# Designing a minibinder against parvalbumin

The target is parvalbumin from Percomorphaceae.

Target sequence: MSLTSILSAEAIEKAVKDCEAPDSFCCKKFFKLCGLSSKTPTEVRKAFQILDDDNSGYIDESELEFFLQRFDPAARKLTEAEIKKFISAADDSDGKIGVEKFQAMVLS

Starting binder sequence: QEELEELLMYTHRQIRRTRKKIKEIEKSGGGNGYILRILKKILKKLEIIDERLHEELIILREIEKFEREINNQ

Computed backbone of the complex, before any changes:
């Protein structure tokens, strides 16, 4: 299952290009540029299920390292600073982002 | 190219599973240093494979990009 089933390839390309420099990633800006912030809660939950590749019910630091690569396999890895900011934006101290926190991040 | 992307995704999944197993063993007191050492060795090999797959994908993307630019001139 691919995120292009929900998001346009053009929007994904623009969002990934906007943050190609290390440490330039901002999750709220990325969600807006890729079009995810304009989707319904159902579509956002579908995107979470695609990102949660092993169906664990959460996204963790290891999955976040490869976050951009889920949208564009040639994209860079997130830096540790960017991963920590992502988790902090989810308001989650345990490093695991569930579907409800992910949806709140995207749609807020 | 599609096969390379699928292999990259598979490699990411294996890295995540291996890291999770290492953490579980370390939290439970670890007992068997031999198993932990093997898992860390596997993780290092997976990380090398990941880097090589990603580099190959980048190179293929750049070749396709240049070919497209030449054909459009």
């Amino acid at each position: 299952m691919s995120l292009t089933s929900i998001l346009s390839a053009e929007a994904i390309e623009k969002a990934v290009k906007d943050c190609e420099a290390p440490d330039s990633f901002c999750c709220k800006k990325f969600f807006k540029l890729c079009g995810l912030s304009s989707k319904t809660p159902t579509e956002v939950r579908k995107a979470f299920q695609i990102l949660d590749d092993d169906n664990s019910g959460y996204i963790d630091e290891s999955e976040l390292e490869f976050f951009l690569q889920r949208f564009d396999p040639a994209a860079r890895k997130l830096t540790e600073a960017e991963i920590k900011k992502f988790i902090s934006a989810a308001d989650d101290s345990d490093g695991k982002i569930g579907v409800e926190k992910f949806q709140a991040m995207v749609l807020s | 190219q599609e096969e390379l992307e699928e292999l990259l995704m598979y490699t990411h999944r294996q890295i995540r599973r291996t890291r999770k197993k290492i953490k579980e063993i370390e939290k439970s007191g670890g007992g068997n240093g031999y198993i932990l050492r093997i898992l860390k060795k596997i993780l290092k090999k997976l990380e090398i494979i990941d880097e090589r797959l990603h580099e190959e994908l980048i190179i293929l993307r750049e070749i396709e990009k240049f070919e497209r630019e030449i054909n459009n001139q």

Every structure here is a computed model of binder and target, and every outcome is a prediction, not a measurement.

## K20F and H54E

Together, K20F and H54E are predicted to be severely damaging, and no reliable complex emerges. In the starting binder, K20 only grazes target Y58, while H54 rests against target A74 and hydrogen-bonds to the backbone of A74 and A75. Glutamate may suit that loop poorly, since it cannot normally donate a hydrogen bond, but either substitution could be responsible. The starting design remains the baseline.

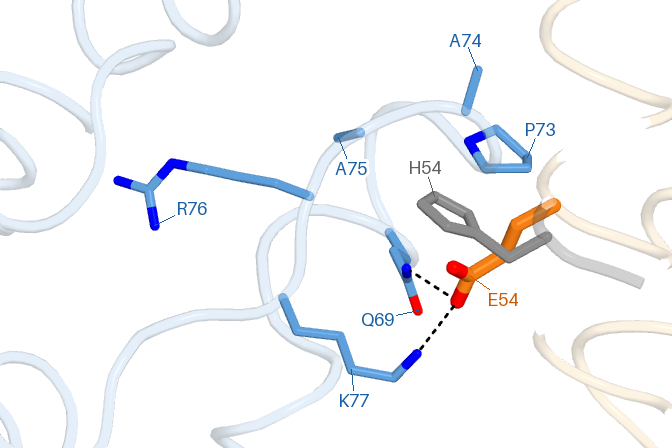
H54E beside target P73, A74 and A75, with the old side chain gray, the new one orange and target residues blue. Dashes in these pictures mark polar contacts in a single prediction; the text goes by what most predictions agree on, which may be fewer bonds.

## R16Y and R19N

With R16Y and R19N, the binder is far less likely to bind, by the model. On the first helix, R16 forms salt bridges with target D54 and E63, while R19 pairs with target E65 and hydrogen-bonds to S62. Removing both positive charges from this acidic surface plausibly explains why the model cannot place the binder with confidence. Neither substitution is kept.

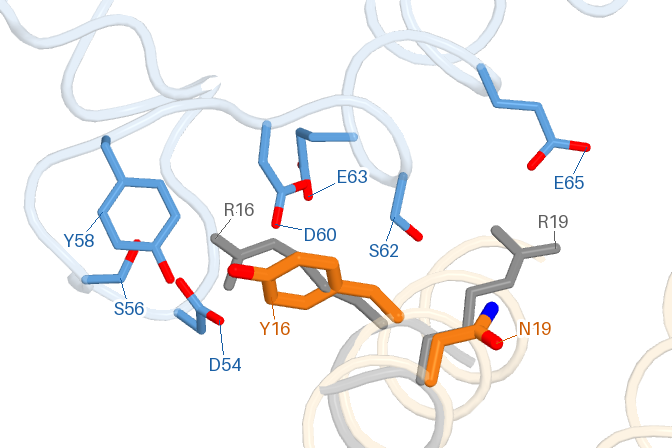
R16Y and R19N, laid onto the earlier pose, near target D54, S62, E63 and E65.

## L57I

L57I is predicted to be advantageous and enters the baseline. On the second helix, isoleucine packs against target P73 and A74 just as leucine does. Nearby, binder I58 gains contact with A74 and binder R61 loses it. Branching closer to the backbone may fit this small nonpolar patch better, though the contacts alone do not settle the reason.

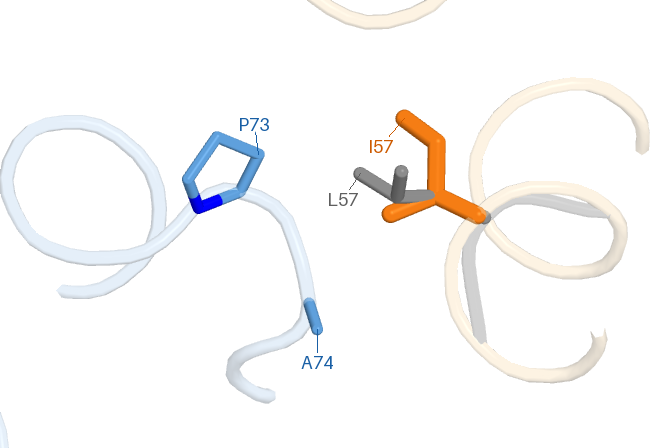
L57I beside target P73 and A74.

## R19Y

The model finds R19Y highly damaging, with no dependable docking arrangement. Tyrosine can hydrogen-bond, but it lacks the charge that pairs R19 with target E65. This baseline probably relies on that salt bridge, so it keeps its arginine.

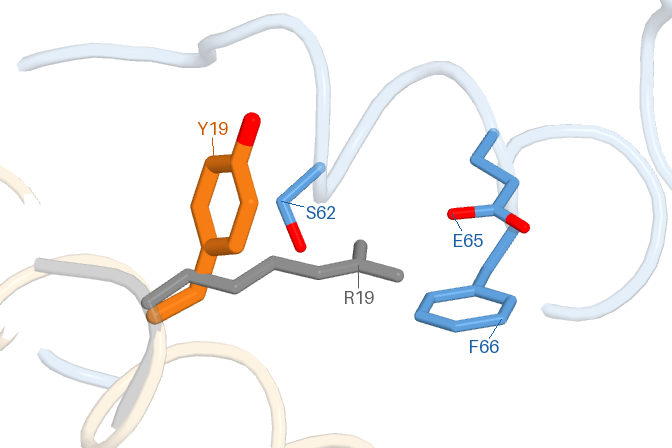
R19Y, laid onto the earlier pose, near target S62, E65 and F66.

## R13H and I58N

The design carrying R13H and I58N is less likely to bind, by the model, and is set aside. Binder H13 touches target D54 but gives up arginine's salt bridge to D53. Binder N58 stays against target A74 and adds a backbone hydrogen bond, while binder K20 leaves target Y58. The lost charge pair may outweigh the new bond, although the substitutions are not tested separately.

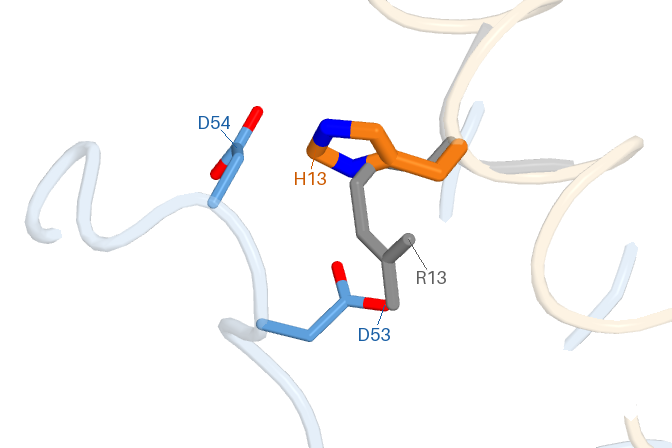
R13H beside target D53 and D54.

## D50A

D50A is predicted to be tolerated, with no clear gain, so the baseline stands. Alanine abandons the salt bridge between binder D50 and target K77. Elsewhere, binder H54 gains contact with target Q69, R19 moves its hydrogen bond to the backbone of target S62, and L8 leaves target P73. The K77 pairing seems dispensable, as exposed salt bridges often are.

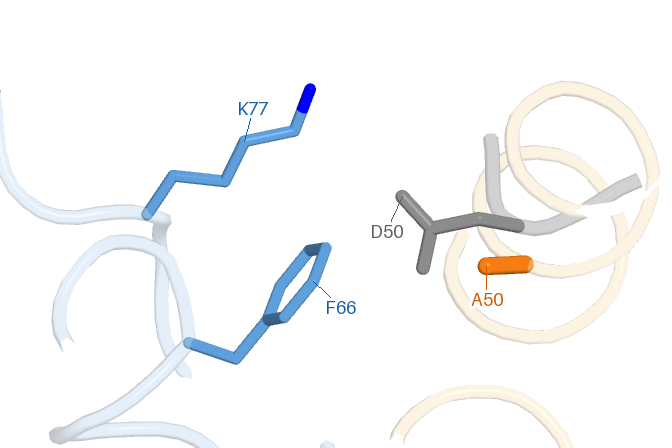
D50A with target F66 and K77.

## I58V

Predicted binding is essentially unchanged by I58V. The smaller valine still reaches target A74, although binder L8 loses touch with target P73. Isoleucine's extra carbon apparently adds little here, and the baseline retains I58.

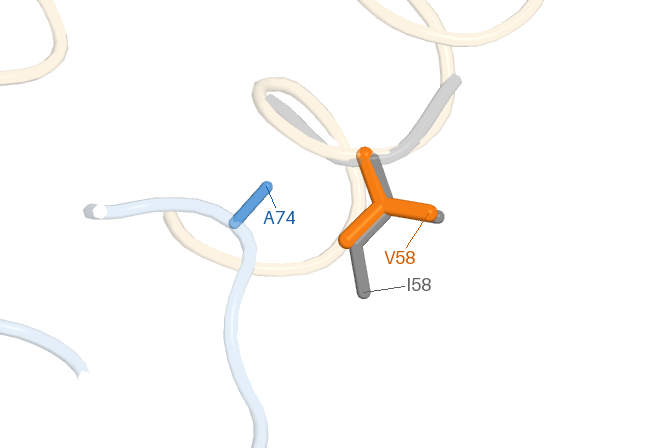
I58V beside target A74.

## M9F and H12Q

M9F with H12Q makes the binder more likely to bind, by the model, and both are carried forward. Binder M9 lies against target R70, whereas F9 spans R70 and P73, and an aromatic ring is well suited to packing on arginine and proline. Binder Q12 preserves histidine's contact with target F66 and its hydrogen bond to Q69, though not its packing on Q69. Binder R13 also gains contact with target D54. The ring's wider coverage is a plausible cause, but the credit belongs to the pair.

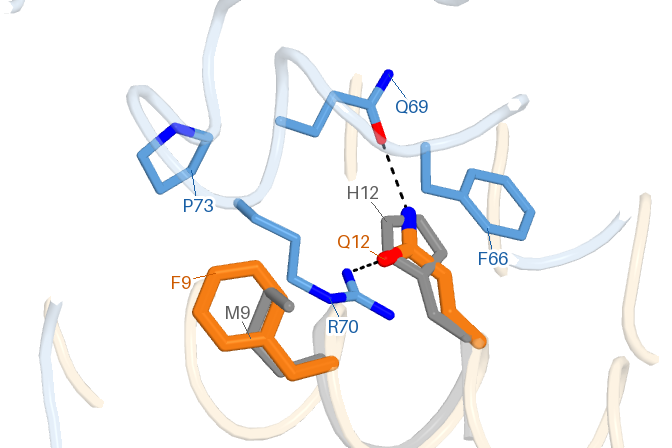
M9F and H12Q among target F66, Q69, R70 and P73.

## R19M

A strongly damaging effect is predicted for R19M, which is not adopted. Methionine packs on target F66 but replaces neither the salt bridge to E65 nor the hydrogen bond to S62. The binder shifts, and its Q12 moves from target F66 toward P73, losing the hydrogen bond to Q69. A charge opposite E65 appears to help hold the binder in register.

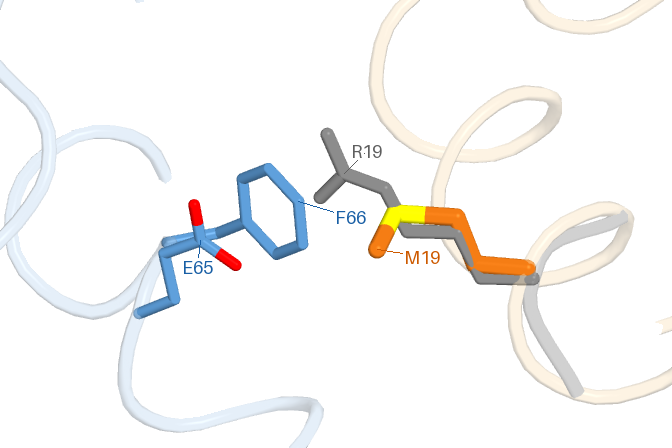
R19M near target E65 and F66, with the old binder laid onto the new pose.

## R13V and R17E

Combining R13V and R17E leaves the binder much less likely to bind, by the model. Binder V13 touches target D53 but cannot form arginine's salt bridge. Position 17, previously in only faint contact with target D54, now puts a negative charge close to that aspartate. Lost attraction and added repulsion probably compound each other, and the baseline is unchanged.

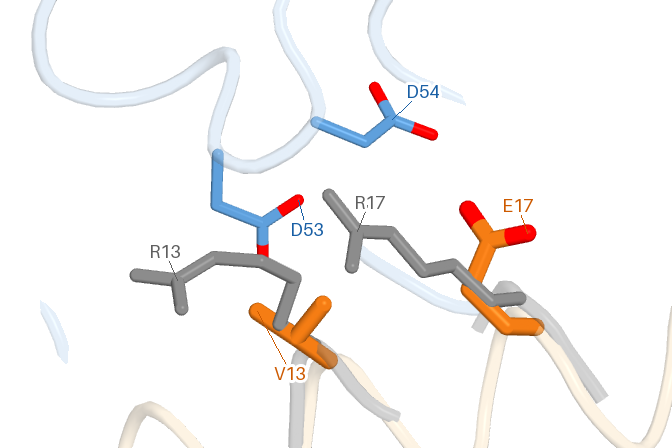
R13V and R17E opposite target D53 and D54.

## R16A and K20R

The pair R16A and K20R is predicted to be tolerated, leaving the baseline in place. Alanine surrenders R16's salt bridges to target D53, D54 and E63, but also removes a positive charge from beside target R70. One helical turn along, K20 pairs with target D54 and packs on Y58, whereas R20 pairs with D54, D60 and E63. The longer arginine seems to take over much of R16's role, so an even result may conceal offsetting effects.

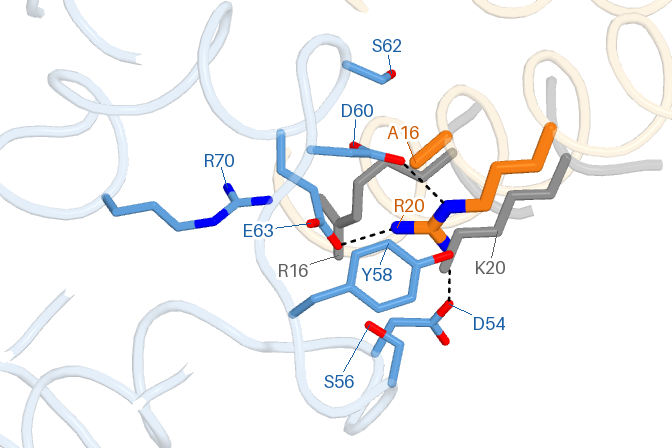
R16A and K20R near target D54, D60, E63 and R70.

## F9Y and I15A

F9Y together with I15A is expected to be very damaging and is discarded. Binder Y9 keeps target P73 but loses R70, and A15 no longer reaches target F66 as isoleucine does. The binder slides, taking its Q12 off F66 as well. Uncovering that hydrophobic ring is a likely cost, though tyrosine's added hydroxyl could also contribute.

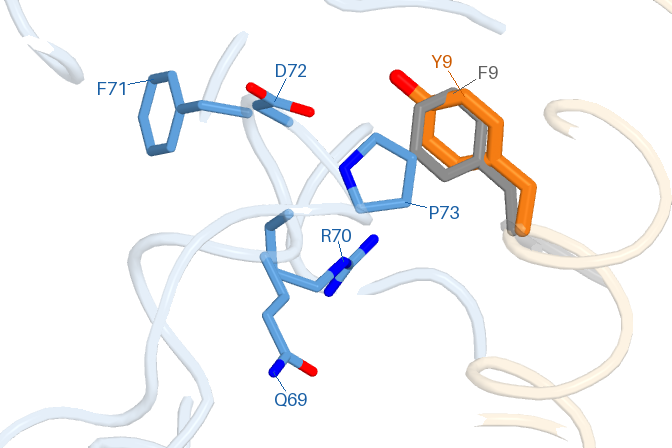
F9Y near target R70 and P73, with the old binder laid onto the new pose.

## Q12W and K20W

By the model, Q12W and K20W make binding far less likely, and no convincing complex forms. Binder Q12 sits against target F66 and hydrogen-bonds to Q69, while K20 pairs with target D54. Tryptophan may crowd the first site and removes the charge at the second. The design cannot separate these effects, and neither substitution survives.

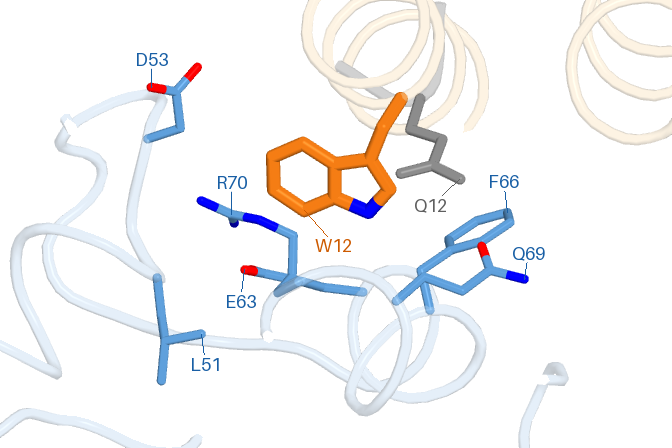
Q12W among target E63, F66, Q69 and R70.

## K20R and E47R

K20R and E47R are predicted to be advantageous together, and this design becomes the baseline. Binder R20 stays against target Y58, trades lysine's salt bridge with D54 for one with D60, and hydrogen-bonds to S56. On the second helix, E47 has no stable partner, but R47 pairs with target E65. Binder H54 adds a hydrogen bond to the backbone of target P73, while R19 now packs on target S62 without hydrogen-bonding. Better charge matching probably explains the gain, though neither substitution is isolated.

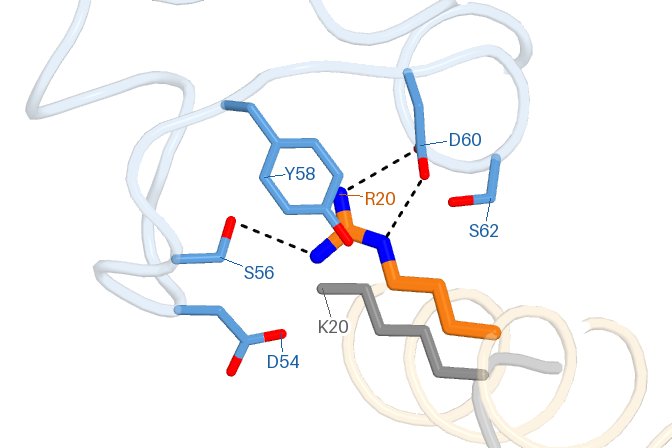
K20R beside target D54, S56, Y58 and D60.

## R19Y on the R20 and R47 baseline

This time R19Y is predicted to be tolerated, though it offers no gain and is not kept. Tyrosine loses the salt bridge to target E65, packs against target E61 and S62, and hydrogen-bonds to E61. Why is it so costly earlier? Binder R47 now supplies another partner for E65, which may free position 19, although other baseline changes could matter too. A substitution's effect depends on its surroundings.

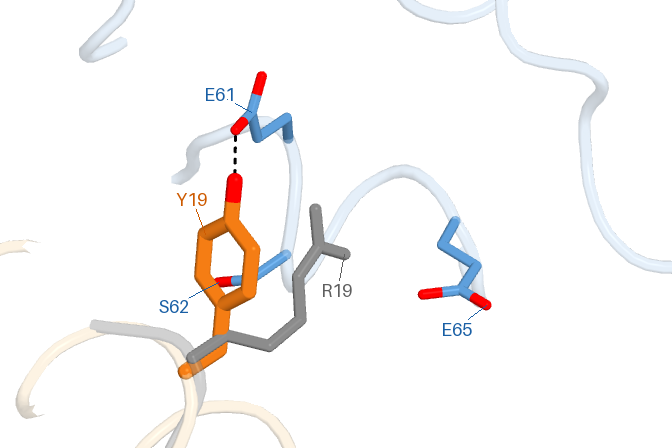
R19Y beside target E61, S62 and E65.

## I57P

For I57P the prediction is severely damaging, with no trustworthy placement on the target. Proline lacks a backbone amide hydrogen and tends to bend helices. It probably disturbs both the packing of position 57 on target P73 and A74 and the neighboring binder residues that hold this loop. I57 stays.

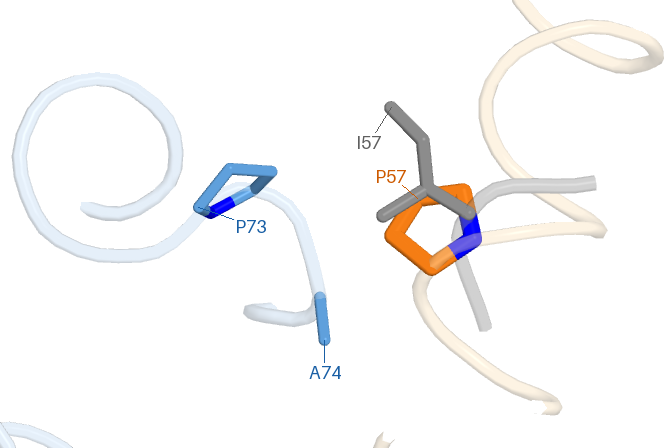
I57P beside target P73 and A74.

## R13S and R16H

R13S plus R16H lowers the modeled likelihood of binding, and the baseline holds. Binder S13 scarcely reaches target D53 and D54. Binder H16 hydrogen-bonds to target D54, D60, S62 and E63 in place of arginine's salt bridges. Binder R20 takes up a salt bridge with D54 as R17 loses one, and R47 comes near the like-charged target K77. Hydrogen bonds apparently do not repay the lost positive charge.

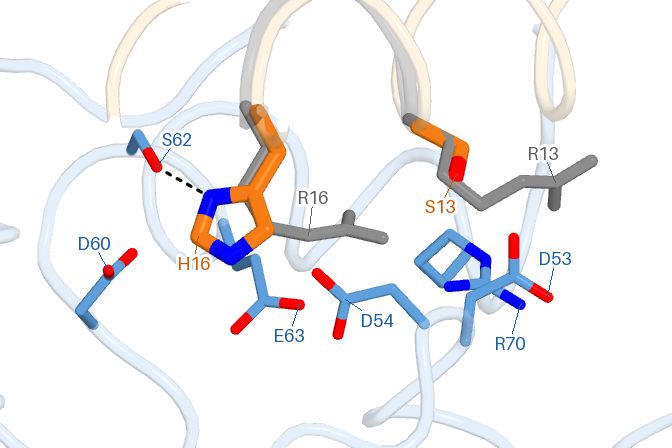
R13S and R16H near target D53, D54, D60, S62 and E63.

## The final design and what parvalbumin favors

The best design carries M9F, H12Q, K20R, E47R and L57I. Its modeled interface is confident, and it is predicted to be far more likely to bind than the starting design.

Final binder sequence: QEELEELLFYTQRQIRRTRRKIKEIEKSGGGNGYILRILKKILKKLRIIDERLHEEIIILREIEKFEREINNQ

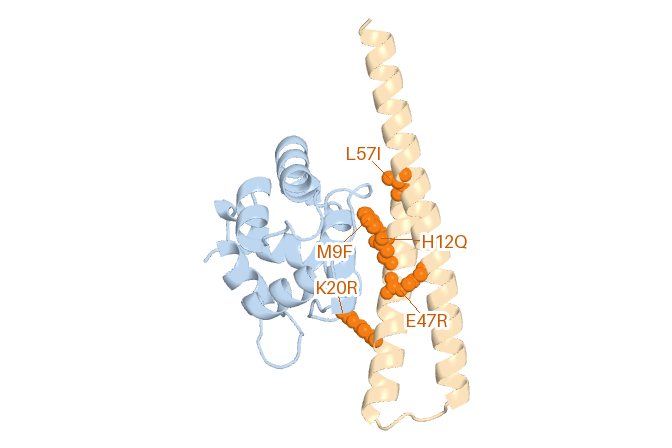
The final complex, with the target pale blue, the binder pale orange and side chains that differ from the start as orange spheres.

The predictions favor positive charge facing the target's acidic D53, D54, D60, E63 and E65, supplied by binder arginines at 13, 16, 17, 19, 20 and 47. Some seem able to cover for others, as 20 may for 16 and 47 for 19. Every design that replaces R13 fares worse, though each also carries another substitution.

Beside this charged region, the model favors close nonpolar packing: binder F9 on target R70 and P73, I15 on F66, and I57 on P73 and A74. A moderately sized polar residue, Q12, links target F66 and Q69, while binder H54 hydrogen-bonds to the target backbone from P73 to A75. Binder position 50 tolerates alanine, and 58 tolerates valine.

The predictions argue against leaving target E65 without a positive partner, placing an acid near target D54, or putting proline at binder position 57. On the weaker evidence of paired substitutions, they also disfavor large aromatics at binder positions 12 and 20, alanine at 15 and glutamate at 54.